# Designing a minibinder against a hemerythrin-like protein

The target is a hemerythrin-like domain-containing protein from unclassified Betaproteobacteria.

Target sequence: MEQSLWESTWNSDMAFGIPELDDEHRSLVARINDLNHAIAMGLEPDKLELLLTQIFEEALVHFTHEESVLAQAKYPLLKGHALLHERLKAELENVAHQCHCLEDLNLWAEYGLLVRQLFCDHLLDEVKRYSEFHRV

Starting minibinder: PSKEEVKEMWERVDRLLAELREAAEEGDEKKVGQTVFLIAHLLKAIIEAEYEDDPEKAEEVFEGVKKVLDEILEEILEEIRRRRQ

A model of the two together, with the target as the first chain:
């Protein structure tokens, strides 16, 4: 499984090249790993919900900040980027809704993997798109 | 983490290994992958505790563990798929 190695370590392929945004990306990846560790330990649903809520709140702050930085940089794909953020917010809201009062650890594991995949796919895609702009 | 927390992680790994065996016997590929993923997170935390004074060594050791887990996962999935043919 090609993707099984990516979940545990930040790497340079995820670097945006803007230190404050890269720090925020590292923090989000770490919070997602904290959630999946807690799921693996079988912690109480209230704690899992708290960790998930913290990821969602940190992501909202990050998306707002990232859009502001990219606007100041006059990034030409900003509108499309912001739409991707809105879709990701909607996905995370749906996960939070599905995980409310969820006691089934197998379903928690499924949602923990989904959150990891959604964020990592988004991070890698946005880094690629930004590097293509910056290269020109 | 404390000595008791590390012991608790190992006990959870043991339970996840039993769940992995059950998922493999049932041919549940999704559950097999999810269970290996959770085992990997616990093993990472255990290794980081073992090498807390040497993070680069912890990362090196975990990379080796990930390769072993990937091989085990591949073997289980191949066995499940072989039984379906």
């Amino acid at each position: 499984m090609e993707q099984s190695l990516w979940e545990s370590t930040w790497n340079s392929d995820m670097a945006f090249g803007i230190p404050e945004l890269d720090d925020e990306h590292r923090s989000l990846v770490a919070r997602i790993n904290d959630l999946n560790h807690a799921i693996a330990m079988g912690l109480e649903p209230d704690k899992l919900e708290l960790l998930l809520t913290q990821i969602f709140e940190e992501a909202l702050v990050h998306f707002t900040h990232e859009e502001s930085v990219l606007a100041q940089a006059k990034y030409p794909l900003l509108k499309g980027h912001a739409l991707l953020h809105e879709r990701l917010k909607a996905e995370l809201e749906n996960v939070a809704h599905q995980c409310h009062c969820l006691e089934d650890l197998n379903l928690w594991a499924e949602y923990g993997l989904l959150v990891r995949q959604l964020f990592c796919d988004h991070l890698l895609d946005e880094v690629k798109r930004y590097s293509e702009f910056h290269r020109v | 983490p404390s000595k008791e927390e590390v012991k608790e992680m190992w006990e959870r790994v043991d339970r996840l290994l039993a769940e992995l065996r059950e998922a493999a016997e049932e041919g549940d590929e999704k559950k097999v992958g999810q269970t290996v993923f959770l085992i990997a997170h616990l093993l990472k935390a255990i290794i980081e505790a073992e090498y807390e004074d040497d993070p680069e060594k912890a990362e090196e050791v975990f990379e080796g563990v990930k390769k072993v887990l990937d091989e085990i996962l591949e073997e289980i999935l191949e066995e499940i798929r072989r039984r379906r043919q």

All structures and binding effects described here are predicted by computation rather than measured in a laboratory.

## Helices 1 and 2 of the binder

Is R12->N beneficial, detrimental or neutral? It is predicted to be beneficial. In helix 1, R12 lies against the target's M41 and hydrogen-bonds to the backbone of its A40. The shorter N12 keeps the M41 contact, and the binder's R15 takes over the backbone bond, although its K31 loses a hydrogen bond to the target's N106. A compact, neutral residue may fit better here, with R15 serving A40. The mutation is carried forward.

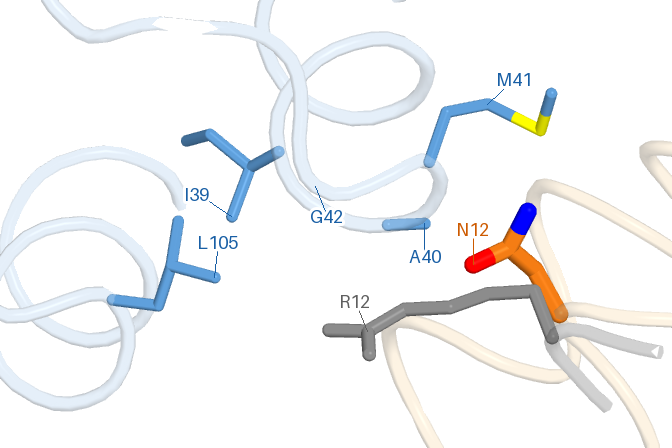
R12->N beside the target's A40, M41 and G42, with the old side chain in gray, the new one in orange and target residues in blue. Only one of the repeated predictions is pictured each time, with dashes for its possible hydrogen bonds; the text follows the consensus of the predictions, so the two can differ.

Is it true that the F37->Y variant and the best design so far bind about equally? No, the variant is predicted to bind far worse. F37, in helix 2, nestles among the target's L5, W6, N36, L113 and R116. Tyrosine adds only a hydroxyl, yet the model can no longer place the binder reliably. This largely hydrophobic site may lack room or a partner for the polar group. F37 stays.

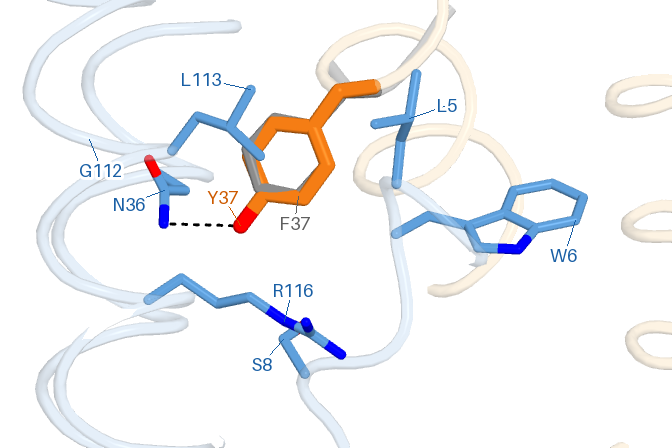
F37->Y among the target's L5, W6, N36, L113 and R116.

Would M9->R help or hurt the interaction? It is expected to hurt badly. M9, in helix 1, rests on the target's H37 and M41, and with arginine no dependable complex emerges. A charged tip is probably a poor substitute for methionine's flexible, nonpolar chain on this patch. M9 is retained.

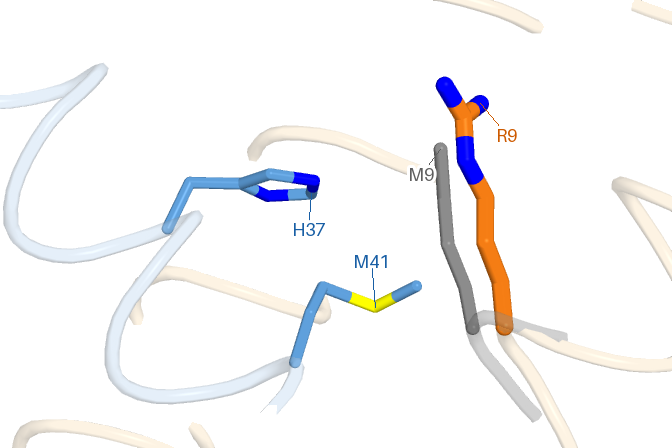
M9->R near the target's H37 and M41, with the variant laid onto the earlier design's pose.

Does M9->H/H41->N strengthen or weaken the complex? It weakens it greatly in the prediction. M9 contacts the target's H37 and M41, while H41, in the binder's helix 2, lies against the target's N33 and N36. With both replaced, the binder's placement becomes uncertain. Losing methionine's nonpolar contact could again be costly, but the two effects cannot be separated. Neither mutation is kept.

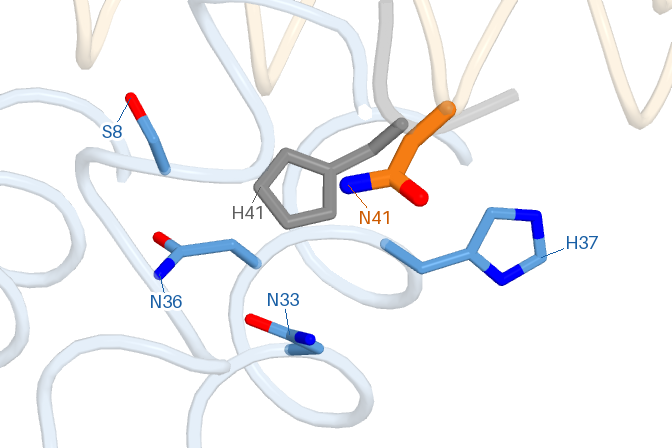
The H41->N mutation of this pair, near the target's N33, N36 and H37.

## Around the target's E110, M41 and N106

Which label suits Q34->A: beneficial, detrimental or neutral? Beneficial, according to the model. Q34, in helix 2, touches the target's E110, whereas alanine meets both A109 and E110. The binder's K31 also gains contact with the target's N106, and its L38 with N36. A small, helix-favoring residue may let the surfaces settle closer. The gain comes even though the binder's K30 loses its salt bridge to E110 and its D28 moves near that like charge. A34 joins N12 in the best design so far.

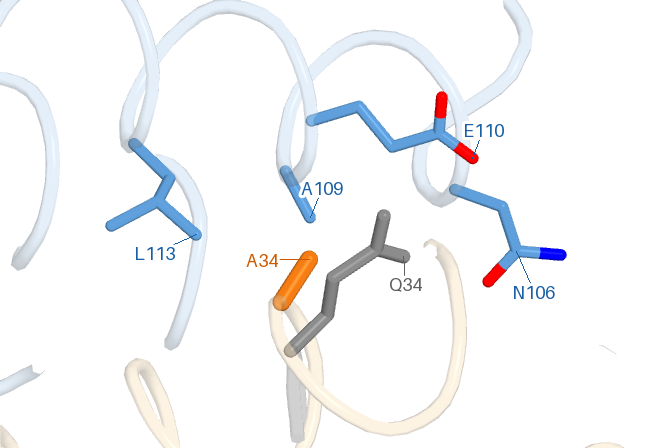
Q34->A facing the target's N106, A109, E110 and L113.

True or false: does the N12->E variant bind about as well as the best design so far? False; its computed binding is far worse. N12 sits against the target's M41, and glutamate leaves the binder without a convincing position. A negative charge may be unwelcome beside methionine and the nearby backbone carbonyls. N12 stays.

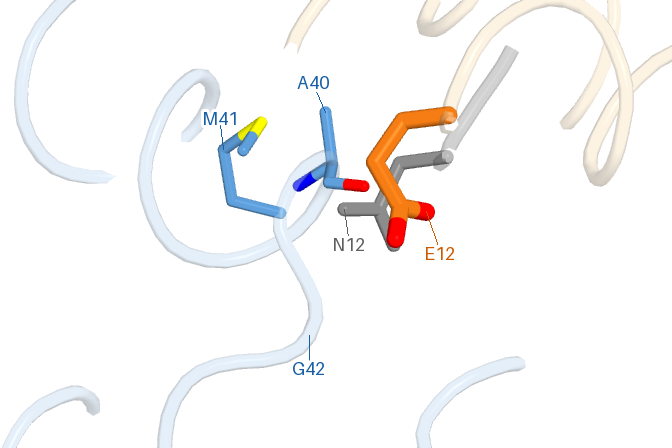
N12->E beside the target's A40, M41 and G42.

Would E19->T help or hurt? Neither, really, as predicted binding is about the same. E19, in helix 1, only grazes the target's N106, and so does threonine. Such a marginal contact seems to depend little on charge or length. The design keeps E19.

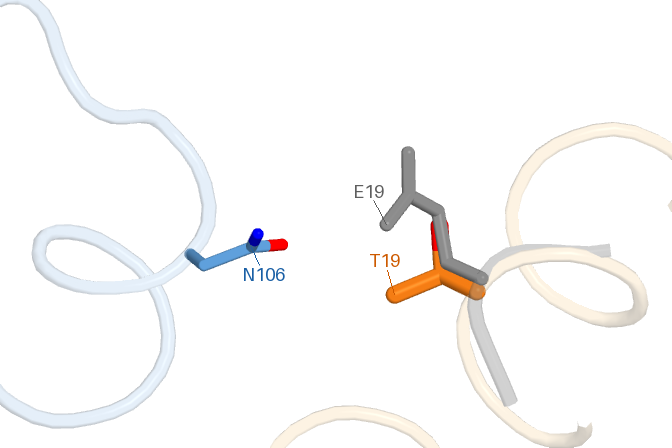
E19->T near the target's N106.

## Helix 3 and the site around L38

Does D70->L strengthen or weaken the complex? It is predicted to weaken it. D70, in helix 3, has no consistent target contact at this stage. Leucine reaches the target's W6, but the binder's H41 loses a hydrogen bond to the backbone of the target's N33. The new hydrophobic contact may shift the binder unfavorably, though the contacts alone do not settle the cause. D70 is retained.

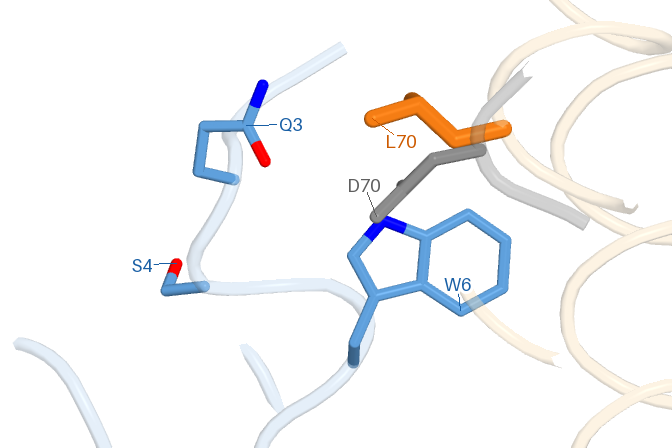
D70->L near the target's Q3, S4 and W6.

Should L38->Q count as beneficial, detrimental or neutral? The model finds it detrimental. L38, in helix 2, fits among the target's N36, I39, A40 and A109. Glutamine keeps the last three contacts and hydrogen-bonds to N36 and the A40 backbone, while the binder's L73 gains contact with the target's L5. However, the binder's M9 and H41 both lose touch with the target's H37, and H41 loses its bond to the N33 backbone. The new hydrogen bonds probably do not repay the cost of burying an amide in a mostly nonpolar site. L38 stays.

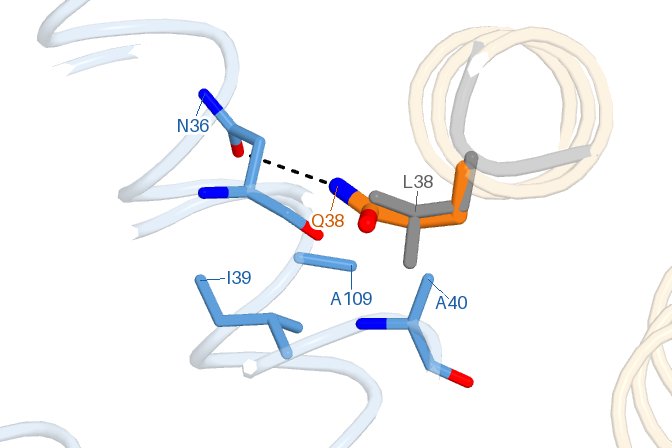
L38->Q among the target's N36, I39, A40 and A109.

Is it true that the L38->F variant roughly matches the best design so far? No, it is expected to bind far worse. Leucine's contacts with the target's N36, I39, A40 and A109 give way to a complex that cannot be modelled reliably. Phenylalanine is hydrophobic too, so its larger, rigid ring is the likely problem. Taken with glutamine, this suggests that both shape and polarity matter, and leucine is kept.

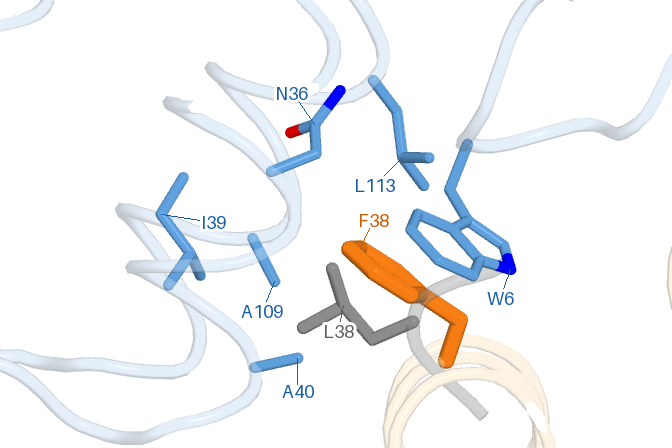
L38->F surrounded by the target's N36, I39, A40, A109 and L113.

## The binder's face toward H37, A40 and M41 of the target

Would N12->Y help or hurt the interaction? It would hurt severely, by the prediction. Asparagine rests on the target's M41, but tyrosine yields no trustworthy arrangement of the two proteins. Aromatic rings often pair well with methionine, yet this one may be too bulky for the space. The mutation is dropped.

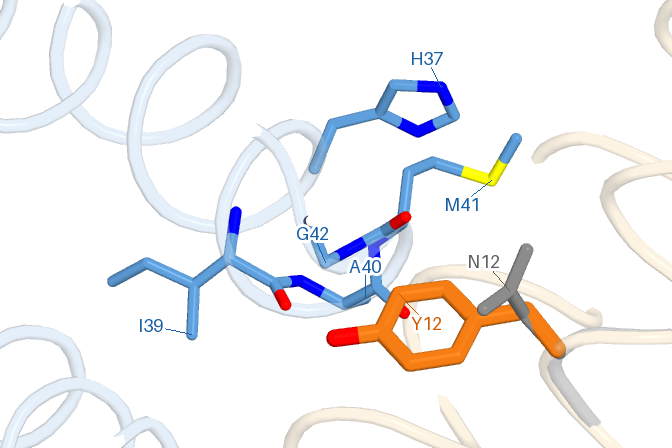
N12->Y near the target's A40, M41 and G42, with the variant laid onto the earlier design's pose.

Does L38->R/K66->Y strengthen or weaken the complex? The computed complex is much weaker. L38 normally occupies the site formed by the target's N36, I39, A40 and A109, and K66, in helix 3, lies against the target's W6. The double mutant has no well-defined binding position. A long, charged residue at 38 is a plausible cause, given the other substitutions there, but K66->Y may also contribute. Both are discarded.

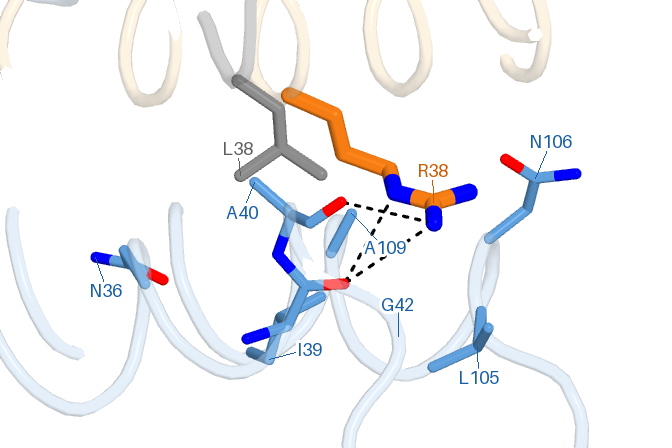
The L38->R mutation of this pair, near the target's N36, I39, A40 and A109.

Is N12->H beneficial, detrimental or neutral? It is modelled as detrimental. Like asparagine, histidine contacts the target's M41, and it adds a hydrogen bond to that residue's backbone, so the contacts do not explain the decline. Asparagine has outperformed arginine, glutamate, tyrosine and histidine, which suggests a preference for a small, uncharged side chain. N12 remains.

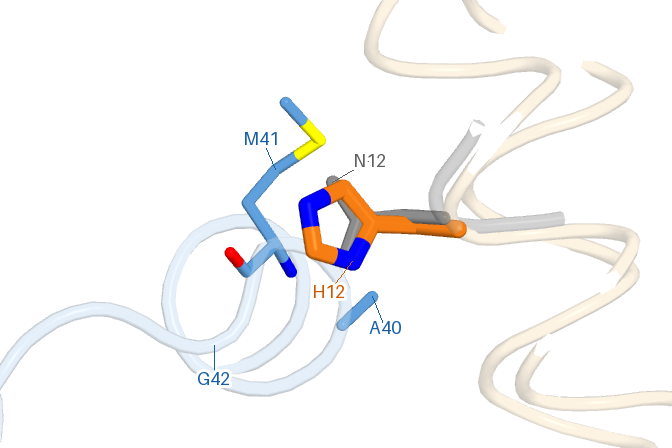
N12->H beside the target's A40, M41 and G42.

True or false: do the K31->R/H41->V variant and the best design so far bind about equally? False; the variant is predicted to bind better. In helix 2, R31 touches the target's N106 just as lysine does. H41 contacts the target's N33, N36 and H37 and hydrogen-bonds to the N33 backbone, while valine keeps only N36 and H37. The binder's E8 also loses contact with the target's M41, and its M9 with H37. Valine may fit more comfortably, or arginine may suit N106 better, but the contacts reveal no clear reason and neither mutation is tested alone. Both are carried forward.

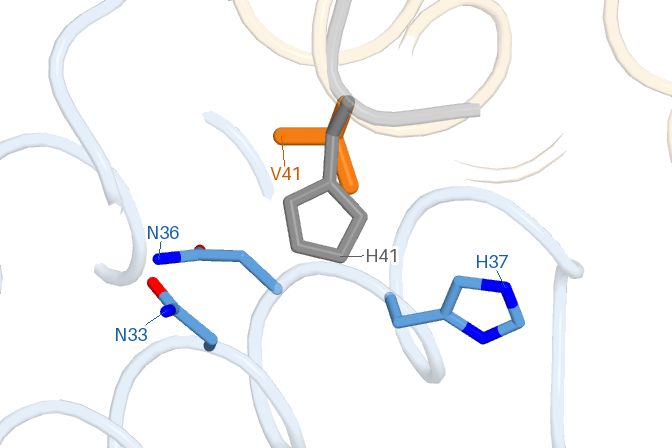
The H41->V mutation of this pair, facing the target's N33, N36 and H37.

Would E19->K help or hurt? Neither, really; the prediction hardly moves. Lysine, like glutamate, just brushes the target's N106. Elsewhere, the binder's L42 gains contact with the target's H37, and its K66 loses a salt bridge to the target's E7. With even a charge reversal tolerated, position 19 appears peripheral. E19 stays.

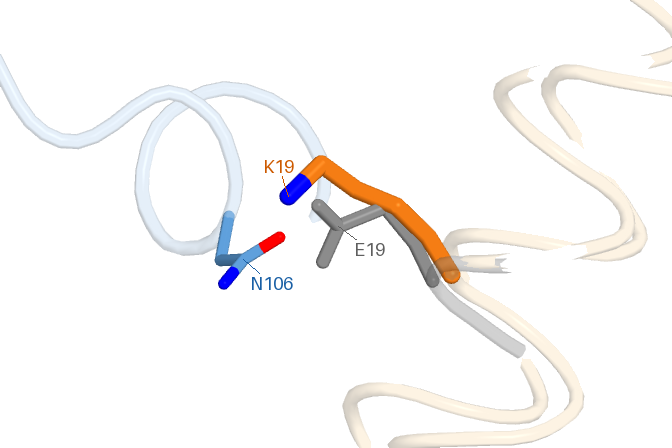
E19->K near the target's N106.

Does L42->H/L73->A strengthen or weaken the complex? It is expected to weaken it sharply. L42, in helix 2, covers the target's A40 and M41, and L73, in helix 3, leans on its W6. After both changes, the model finds no reliable way to seat the binder. Making one contact polar while shrinking the other probably sacrifices hydrophobic packing, though each one's share is unknown. Both leucines stay.

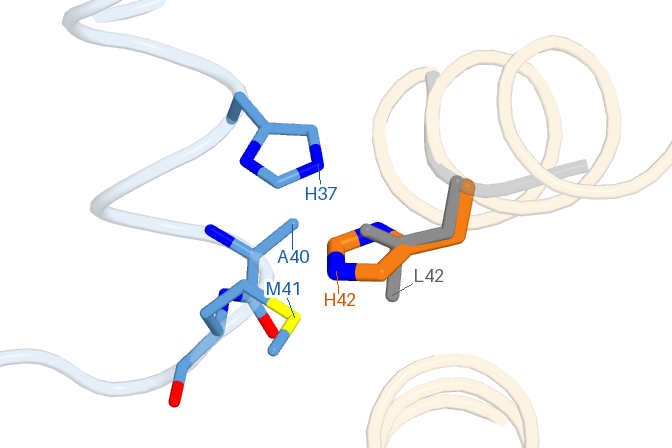
The L42->H mutation of this pair, near the target's H37, A40 and M41, with the variant laid onto the earlier design's pose.

## The resulting design

The best design overall carries R12->N/K31->R/Q34->A/H41->V. It is predicted to bind far better than the starting design, with a confidently modelled interface.

Final sequence: PSKEEVKEMWENVDRLLAELREAAEEGDEKRVGATVFLIAVLLKAIIEAEYEDDPEKAEEVFEGVKKVLDEILEEILEEIRRRRQ

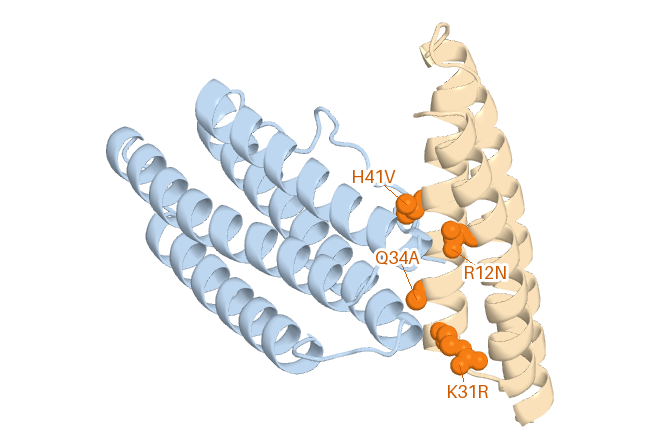
The whole final complex, with the target in pale blue, the binder in pale orange and the side chains that differ from the start as orange spheres.

## What this target wants from a binder

The predictions favor a closely fitted, hydrophobic center on the binder's helix 2. Position 37 suits phenylalanine, set among the target's L5, N36, L113 and R116, and position 38 suits leucine, against N36, I39, A40 and A109. Alanine at 34 is preferred over glutamine opposite the target's A109 and E110. R31 and V41 are favored as a pair.

Around the target's A40 and M41, the models favor nonpolar M9, compact and neutral N12, and an R15 that bonds to the A40 backbone. The binder's L42 also covers this patch, and its helix 3 meets the target's W6 through K66, L69, D70 and L73, with D70 now forming a hydrogen bond there. L42, K66 and L73 look worth keeping, although they are changed only in double mutants. Position 19 tolerates acidic, neutral and basic residues.

The predictions argue against a hydroxyl on the ring at 37, a polar or bulky residue at 38, arginine at 9, charge or rings at 12, and leucine at 70. Added hydrogen bonds or hydrophobic contacts do not reliably improve predicted binding; a side chain's fit to its site appears to matter more.